Stepwise mutation of a minibinder against a Gimesia aquarii sensory transduction regulator

The target is a sensory transduction regulator from Gimesia aquarii, or possibly one domain of it.

Target sequence: MNNNDINDWFDDHGLSSEVQSQFIPPSGHWQLNIGQFPVRIQTQESANRMRIVAYITGAEGISIAEYQLMMEANSHSALDARYAIDNGYIVSLFLHPFKELDLVQFMLGFYQVISCAETYGRDYTGGTLFYGASQETGNASAMEQGADSFLESLTSKIRNIRNN

Starting minibinder: SSLSEYERAIRVRGALILVKHHTEKTDSEEVLAKGVEVVEAYKAGDYELMFKFYDEQNELVRQQ

In silico complex, binder last:
Amino acid sequence: MNNNDINDWFDDHGLSSEVQSQFIPPSGHWQLNIGQFPVRIQTQESANRMRIVAYITGAEGISIAEYQLMMEANSHSALDARYAIDNGYIVSLFLHPFKELDLVQFMLGFYQVISCAETYGRDYTGGTLFYGASQETGNASAMEQGADSFLESLTSKIRNIRNN
Amino acid sequence: SSLSEYERAIRVRGALILVKHHTEKTDSEEVLAKGVEVVEAYKAGDYELMFKFYDEQNELVRQQ
């Protein structure tokens, strides 16, 4: 991939108007909020580097037990993403060589980073497809339970718009 | 194929994340109603229809 492929991806997914981007070749930088999480994508084409980072919470006061859970998740349930500390924040991140990255792996990395952020403090997972548990998932179950609540929220919002 | 099943599971997860994102940032009845269609197709297990409605929602968002 290159910086233009990331721009095309944001447009294809309806995100281009809300993403903040800066291009100082060979560098690229994109930032947006997904839910409550600031998400940054950073590239360096000449160094063949890219990363996707979600900022979860401040690292102050995080217990050793919480760090152990994140360390364990990094070996298994986080999948291709990982928990880390970045400048005093707990983050989830995806790192990949940029030229070798294809669109499918970029999408996987983006979603896994967000999933790790959303499941922080609970399941600590990048998604439903992890080692030795492909038939059973925490994230898929949570999303299915949330789908009914989300659908009710959407329907209520539409009704309110129509009644005004 | 195994790739298509694995890839589909990830794309389903991603679509739900971004549908939620788009509906949280708008009061557009068209975008919200399309989001309902995406989630209803997901609940029915009709992922081909889910992705069709997802693409339609993205187009509506681009037009806003």
């Amino acid at each position: 991939m290159n910086n233009n492929d990331i721009n095309d991806w944001f447009d294809d997914h309806g995100l281009s108007s809300e993403v903040q981007s800066q291009f100082i070749p060979p560098s690229g930088h994109w930032q947006l909020n997904i839910g409550q999480f600031p998400v940054r994508i950073q590239t360096q084409e000449s160094a063949n580097r890219m990363r996707i980072v979600a900022y979860i919470t401040g690292a102050e006061g995080i217990s050793i037990a919480e760090y152990q859970l994140m360390m364990e998740a990094n070996s298994h349930s986080a999948l291709d993403a990982r928990y880390a500390i970045d400048n005093g924040y707990i983050v989830s991140l995806f790192l990949h060589p940029f030229k070798e990255l294809d669109l499918v792996q970029f999408m996987l990395g983006f979603y896994q980073v967000i999933s790790c952020a959303e499941t922080y403090g609970r399941d600590y997972t990048g998604g439903t497809l992890f080692y030795g548990a492909s038939q059973e998932t925490g994230n898929a179950s949570a999303m299915e339970q949330g789908a009914d609540s989300f659908l009710e929220s959407l329907t209520s919002k539409i009704r309110n718009i129509r009644n005004n | 194929s195994s790739l298509s099943e694995y890839e589909r599971a990830i794309r389903v997860r991603g679509a739900l994340i971004l549908v939620k994102h788009h509906t949280e940032k708008t009061d557009s009845e068209e975008v919200l109603a399309k989001g309902v269609e995406v989630v209803e197709a997901y609940k029915a297990g009709d992922y081909e229809l889910m992705f069709k409605f997802y693409d339609e929602q993205n187009e509506l968002v681009r037009q806003q």

All structures and effects on binding are computed, not measured, and may be mistaken.

The first round tests Arg62Glu, in the binder's third helix, and the variant is expected to bind about as well as the starting design. Arginine hydrogen-bonds to the backbone of target Asp11. Glutamate bonds instead to target Leu15 and Ser16 but brings a like charge near Asp11, which may cancel the benefit. The starting design remains the incumbent, the best design so far.

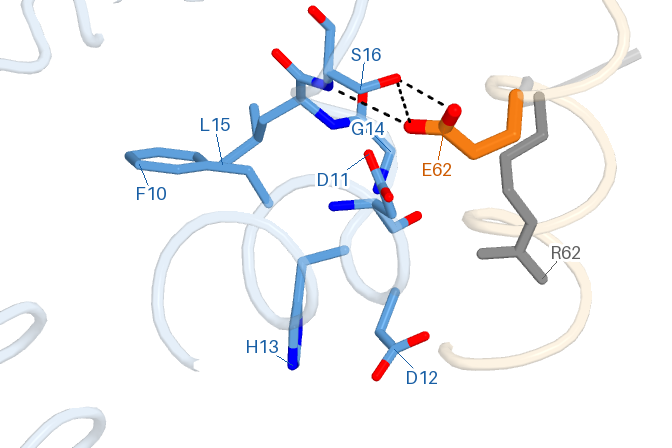
Arg62Glu, with the old side chain in gray, the new one in orange and target residues Phe10 to Ser16 in blue. In every panel, a dashed line is a polar contact in that particular model; the text counts only contacts that most of the models share.

Thr26Asp, in the loop after the first helix, leaves predicted binding unchanged. The backbone hydrogen bond to target Lys157 disappears, and the aspartate only grazes that lysine despite their opposite charges. Thr26 stays.

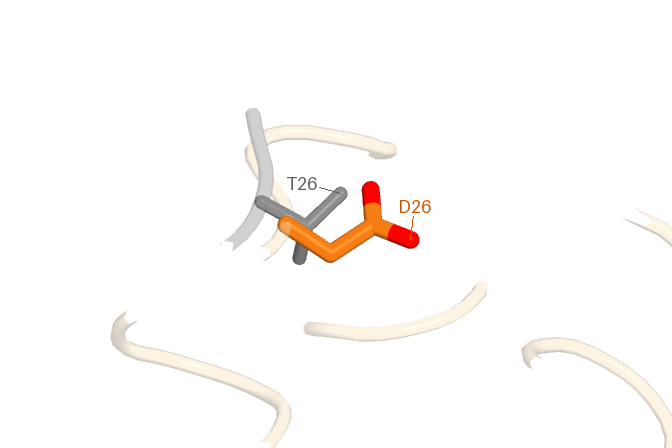
Thr26Asp, with no target residue near enough to be drawn.

His21Ile, in the first helix, is expected to give neither a stronger nor a weaker binder. Isoleucine cannot keep the histidine's hydrogen bond to target Glu18, but still rests against Glu18 and Ile34 and adds target Leu15. Nonpolar contact may compensate for the lost bond, and the incumbent stands.

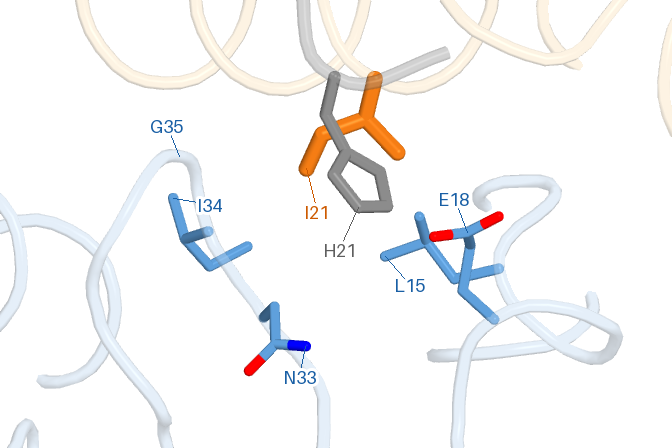
His21Ile beside target Leu15, Glu18 and Ile34.

The Leu18Pro variant is expected to be a far weaker binder and is discarded. Leucine lies against target His13 and Leu15, whereas the variant cannot be placed reliably on the target. Proline lacks the amide hydrogen needed for helical hydrogen bonding, so it probably distorts the first helix.

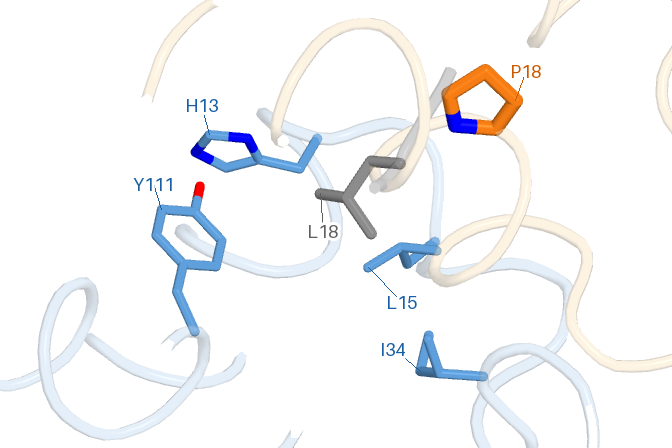
Leu18Pro laid onto the incumbent's pose, with target His13, Leu15, Ile34 and Tyr111.

With Lys20Arg, the design is expected to be a stronger binder and becomes the incumbent. Both side chains extend from the first helix to target Phe150, so the contacts do not explain the gain. One possibility is that arginine's flat guanidinium group suits the aromatic ring better.

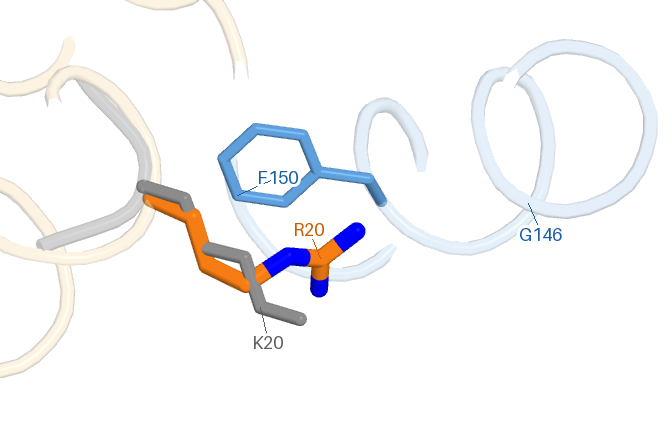
Lys20Arg near target Gly146 and Phe150.

Arg11Glu is expected to bind much like this new incumbent and is not kept. Either residue touches target Met107 from the first helix, while elsewhere binder Ile10 loses target Tyr111 and binder Arg13 loses a hydrogen bond to target Ser115. Tolerance of the reversal suggests that the sign of the charge matters little here.

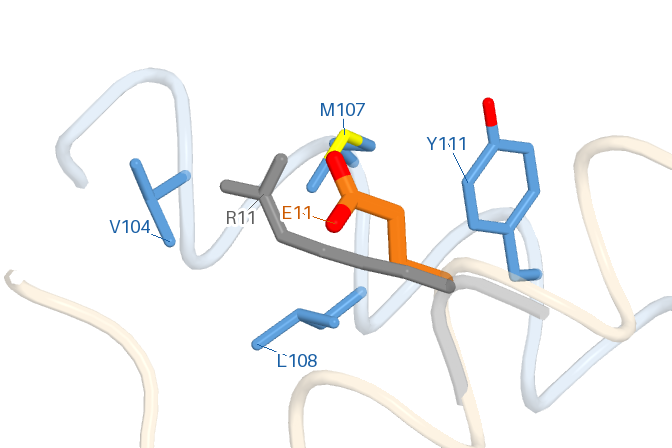
Arg11Glu among target Val104, Met107, Leu108 and Tyr111.

The next round, Arg11Met+Asn58Leu, is expected to yield a stronger binder, and both mutations join Arg20 in the incumbent. Where arginine meets only target Met107, methionine also reaches Val104, Leu108 and Tyr111, a hydrophobic patch suited to a flexible, nonpolar chain. In the third helix, leucine sits against target His13 as asparagine does. Neighboring contacts shift too, with binder Glu7 gaining a hydrogen bond to target Gln105 and binder Tyr54 losing one to target Tyr111. Filling the patch is a plausible explanation, but neither mutation is tested alone.

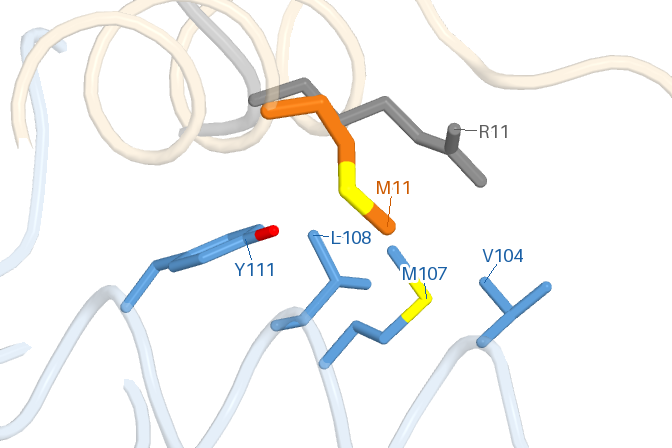
Arg11Met among target Val104, Met107, Leu108 and Tyr111.

Ala15Ser makes no appreciable difference to predicted binding, so alanine stays. Both small residues merely brush target Tyr111 from the first helix, and the added hydroxyl finds no hydrogen-bonding partner on the target.

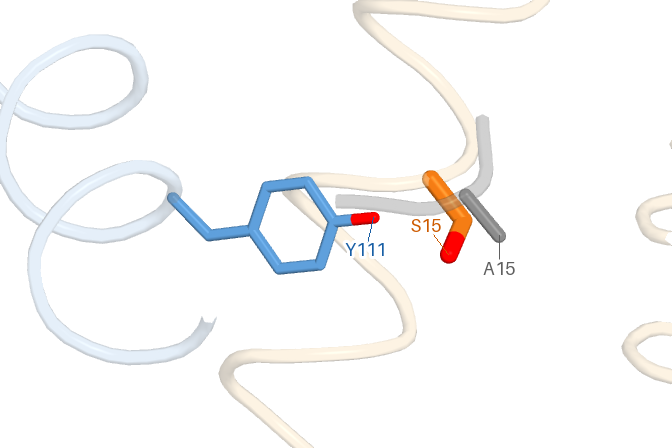
Ala15Ser next to target Tyr111.

Glu7Gln is expected to be a comparable binder and is set aside. Early in the first helix, glutamine keeps the contact with target Leu108 but drops the hydrogen bond to Gln105, suggesting that this bond contributes little.

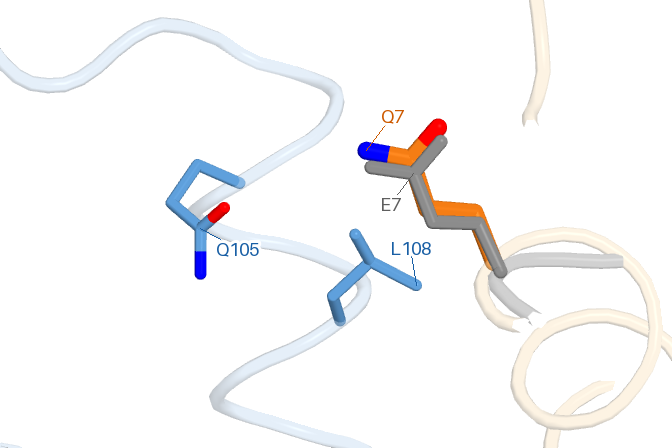
Glu7Gln with target Gln105 and Leu108.

In the second helix, Glu29Leu is expected to match the incumbent without displacing it. Leucine gives up the salt bridge to target Arg162, stays against Ile158 and Arg162, and adds Ile161. The extra hydrophobic contact may offset the lost charge pair.

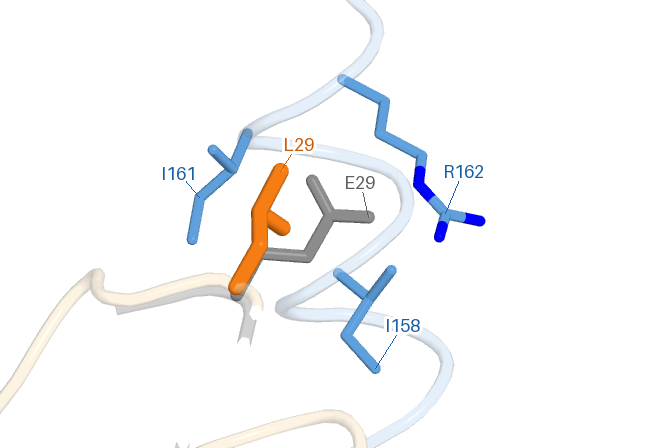
Glu29Leu facing target Ile158, Ile161 and Arg162.

Glu29Gln also leaves expected binding level, and glutamate is retained. Glutamine touches only target Ile161, losing both Ile158 and the bridge to Arg162. Since polar and nonpolar replacements fare alike, the simpler inference is that this salt bridge is dispensable.

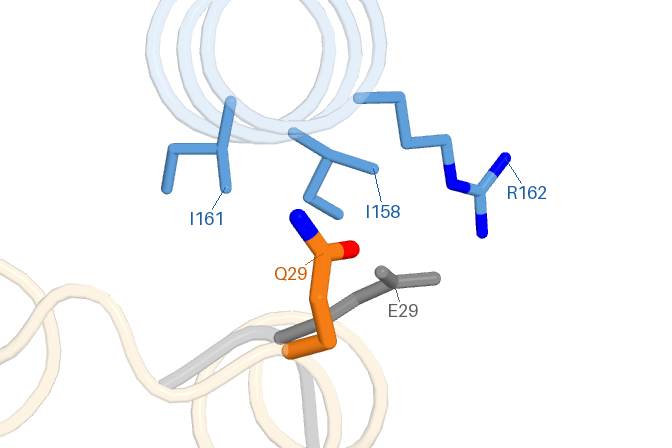
Glu29Gln facing target Ile158, Ile161 and Arg162.

The Glu40Asp variant is expected to be an equivalent binder and is not adopted. Glutamate leans on target Leu151 from the second helix, while the shorter aspartate scarcely reaches it, so this contact appears peripheral.

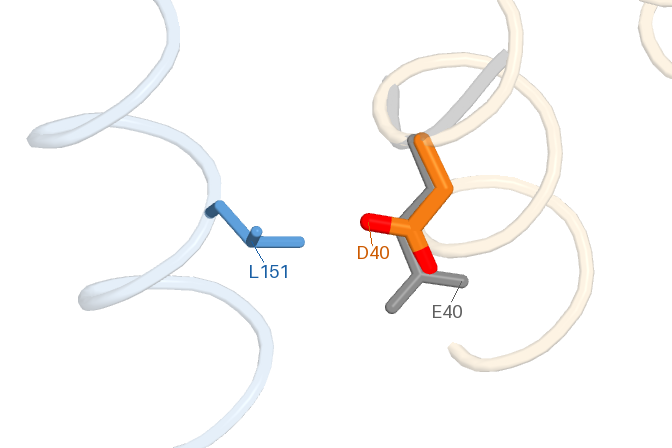
Glu40Asp near target Leu151.

Glu24Gly+Arg62Glu is expected to produce a much weaker binder, and the pair is rejected. Position 24, late in the first helix, loses its faint contact with target Lys157. The binder shifts on the target, with residue 62 leaving target Asp12 for a salt bridge to Lys157 and binder Val61 parting from target Gly14. Arg62Glu alone is neutral in the starting design, so glycine may be loosening the helix, although the combination could be responsible.

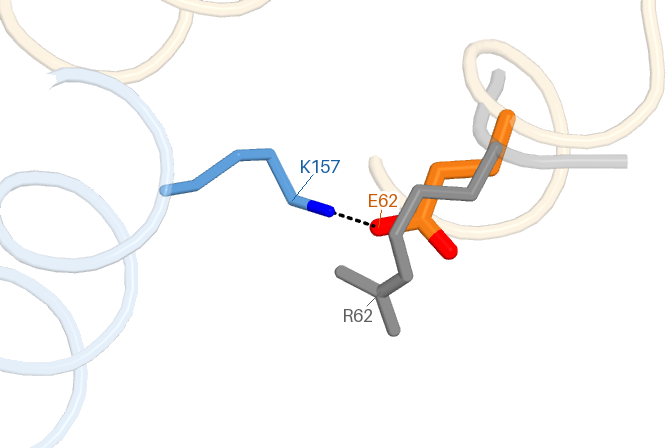
Arg62Glu and target Lys157, with the incumbent laid onto the variant's pose.

For Leu18Phe, predicted binding is essentially unaltered, and leucine stays. In the incumbent, leucine contacts target Tyr111, while phenylalanine also reaches Trp9, Leu15, Ile34 and Phe110. Losses elsewhere, including binder His22 against target Gly14 and binder Tyr54 against target His13, may balance the ring's wider reach.

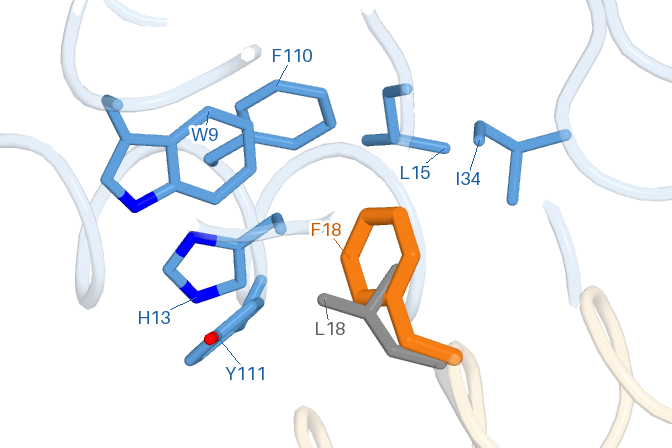
Leu18Phe amid target Trp9, His13, Leu15, Ile34, Phe110 and Tyr111.

Tyr54Phe, in the third helix, is expected to make a stronger binder and is carried forward. Tyrosine rests on target His13, whereas phenylalanine only skims His13 and Tyr111, so added contact cannot account for the result. Removing the hydroxyl may spare a polar group an unfavorable, partly buried setting.

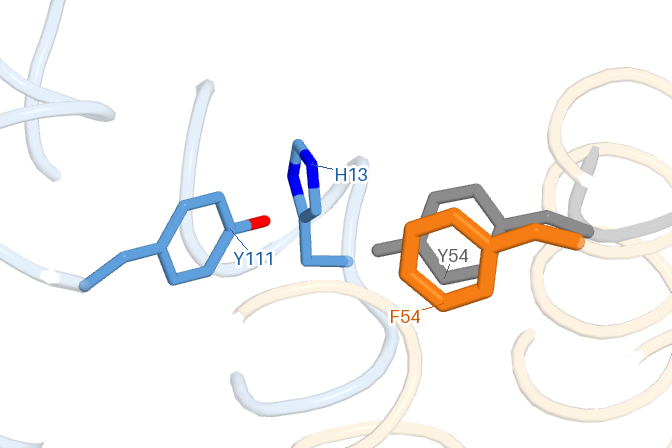
Tyr54Phe beside target His13 and Tyr111.

Glu7Gln+Thr23Ser is expected to bind on a par with the updated incumbent, and neither mutation is kept. Position 7 still meets target Leu108. Near the end of the first helix, serine lacks threonine's methyl group and loses target Leu154, but preserves the backbone hydrogen bond to Lys157. Binder Glu24 gains a backbone bond to that lysine, perhaps compensating.

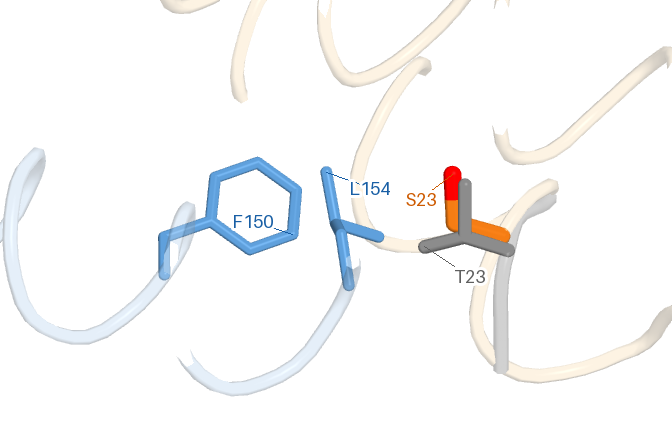
Thr23Ser with target Phe150 and Leu154.

With Leu18Tyr+Glu24Leu, the design is expected to be a far weaker binder, so the incumbent holds. Tyrosine keeps leucine's contacts with target His13 and Tyr111 and adds Trp9, Leu15 and Phe110, while position 24 remains at the fringe of target Lys157. Since phenylalanine is tolerated at position 18, burying a hydroxyl there may be costly. Alternatively, binder Glu24 may matter in a way its contacts do not reveal, as both pairs that replace it fare badly.

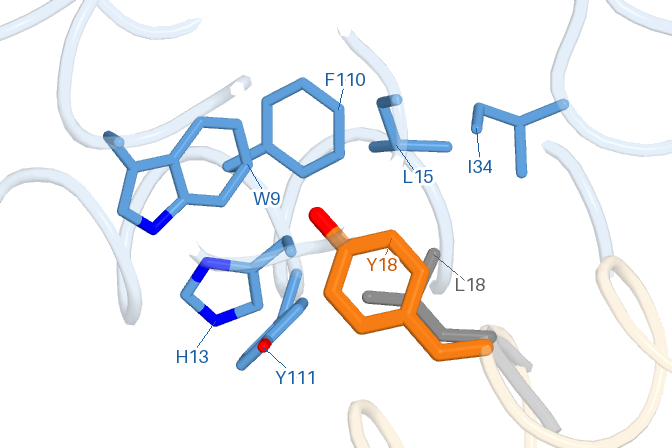
Leu18Tyr amid target Trp9, His13, Leu15, Ile34, Phe110 and Tyr111.

Val19Ala is expected to give a similar binder and is passed over. The smaller side chain largely withdraws from target Phe150, but binder Thr23, a turn along the first helix, comes against the ring and may make up the difference.

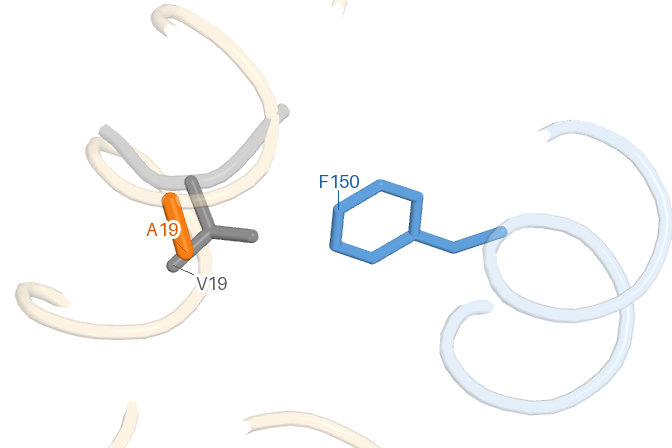
Val19Ala next to target Phe150.

The best design overall carries Arg11Met+Lys20Arg+Tyr54Phe+Asn58Leu. It is expected to be a far stronger binder than the starting design, and its interface is predicted with confidence.

Final sequence: SSLSEYERAIMVRGALILVRHHTEKTDSEEVLAKGVEVVEAYKAGDYELMFKFFDEQLELVRQQ

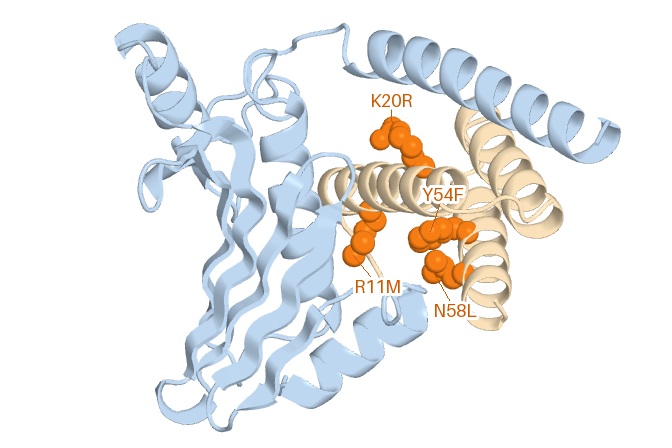
The final complex, with the target in pale blue, the binder in pale orange and the mutated side chains as orange spheres.

Against this target, the predictions favor a broad hydrophobic interface bordered by polar contacts. On the binder's first helix, they favor nonpolar Met11, tested only together with Leu58, against target Val104, Met107, Leu108 and Tyr111. Position 18 accepts leucine or phenylalanine. Position 20 prefers arginine to lysine, and in the final model it both lies on target Phe150 and forms a salt bridge with target Glu118. On the second helix, aliphatic Leu32, Val36 and Val39 cover the target helix from Ala147 to Ile158, and on the third, Phe54 and Leu58 offer nonpolar side chains near target His13. Binder Lys25, Asp27 and Lys43 pair with target Glu18, Lys157 and Asp148, respectively, although these bridges and the second helix's aliphatic residues are untested by mutation.

The predictions are largely indifferent to the individual changes tried at binder positions 7, 15, 19, 21, 26, 29, 40 and 62. They argue against proline at position 18 and against the pairs Glu24Gly+Arg62Glu and Leu18Tyr+Glu24Leu. The course they favor is therefore to keep the first helix regular, retain Glu24 and leave position 18 nonpolar.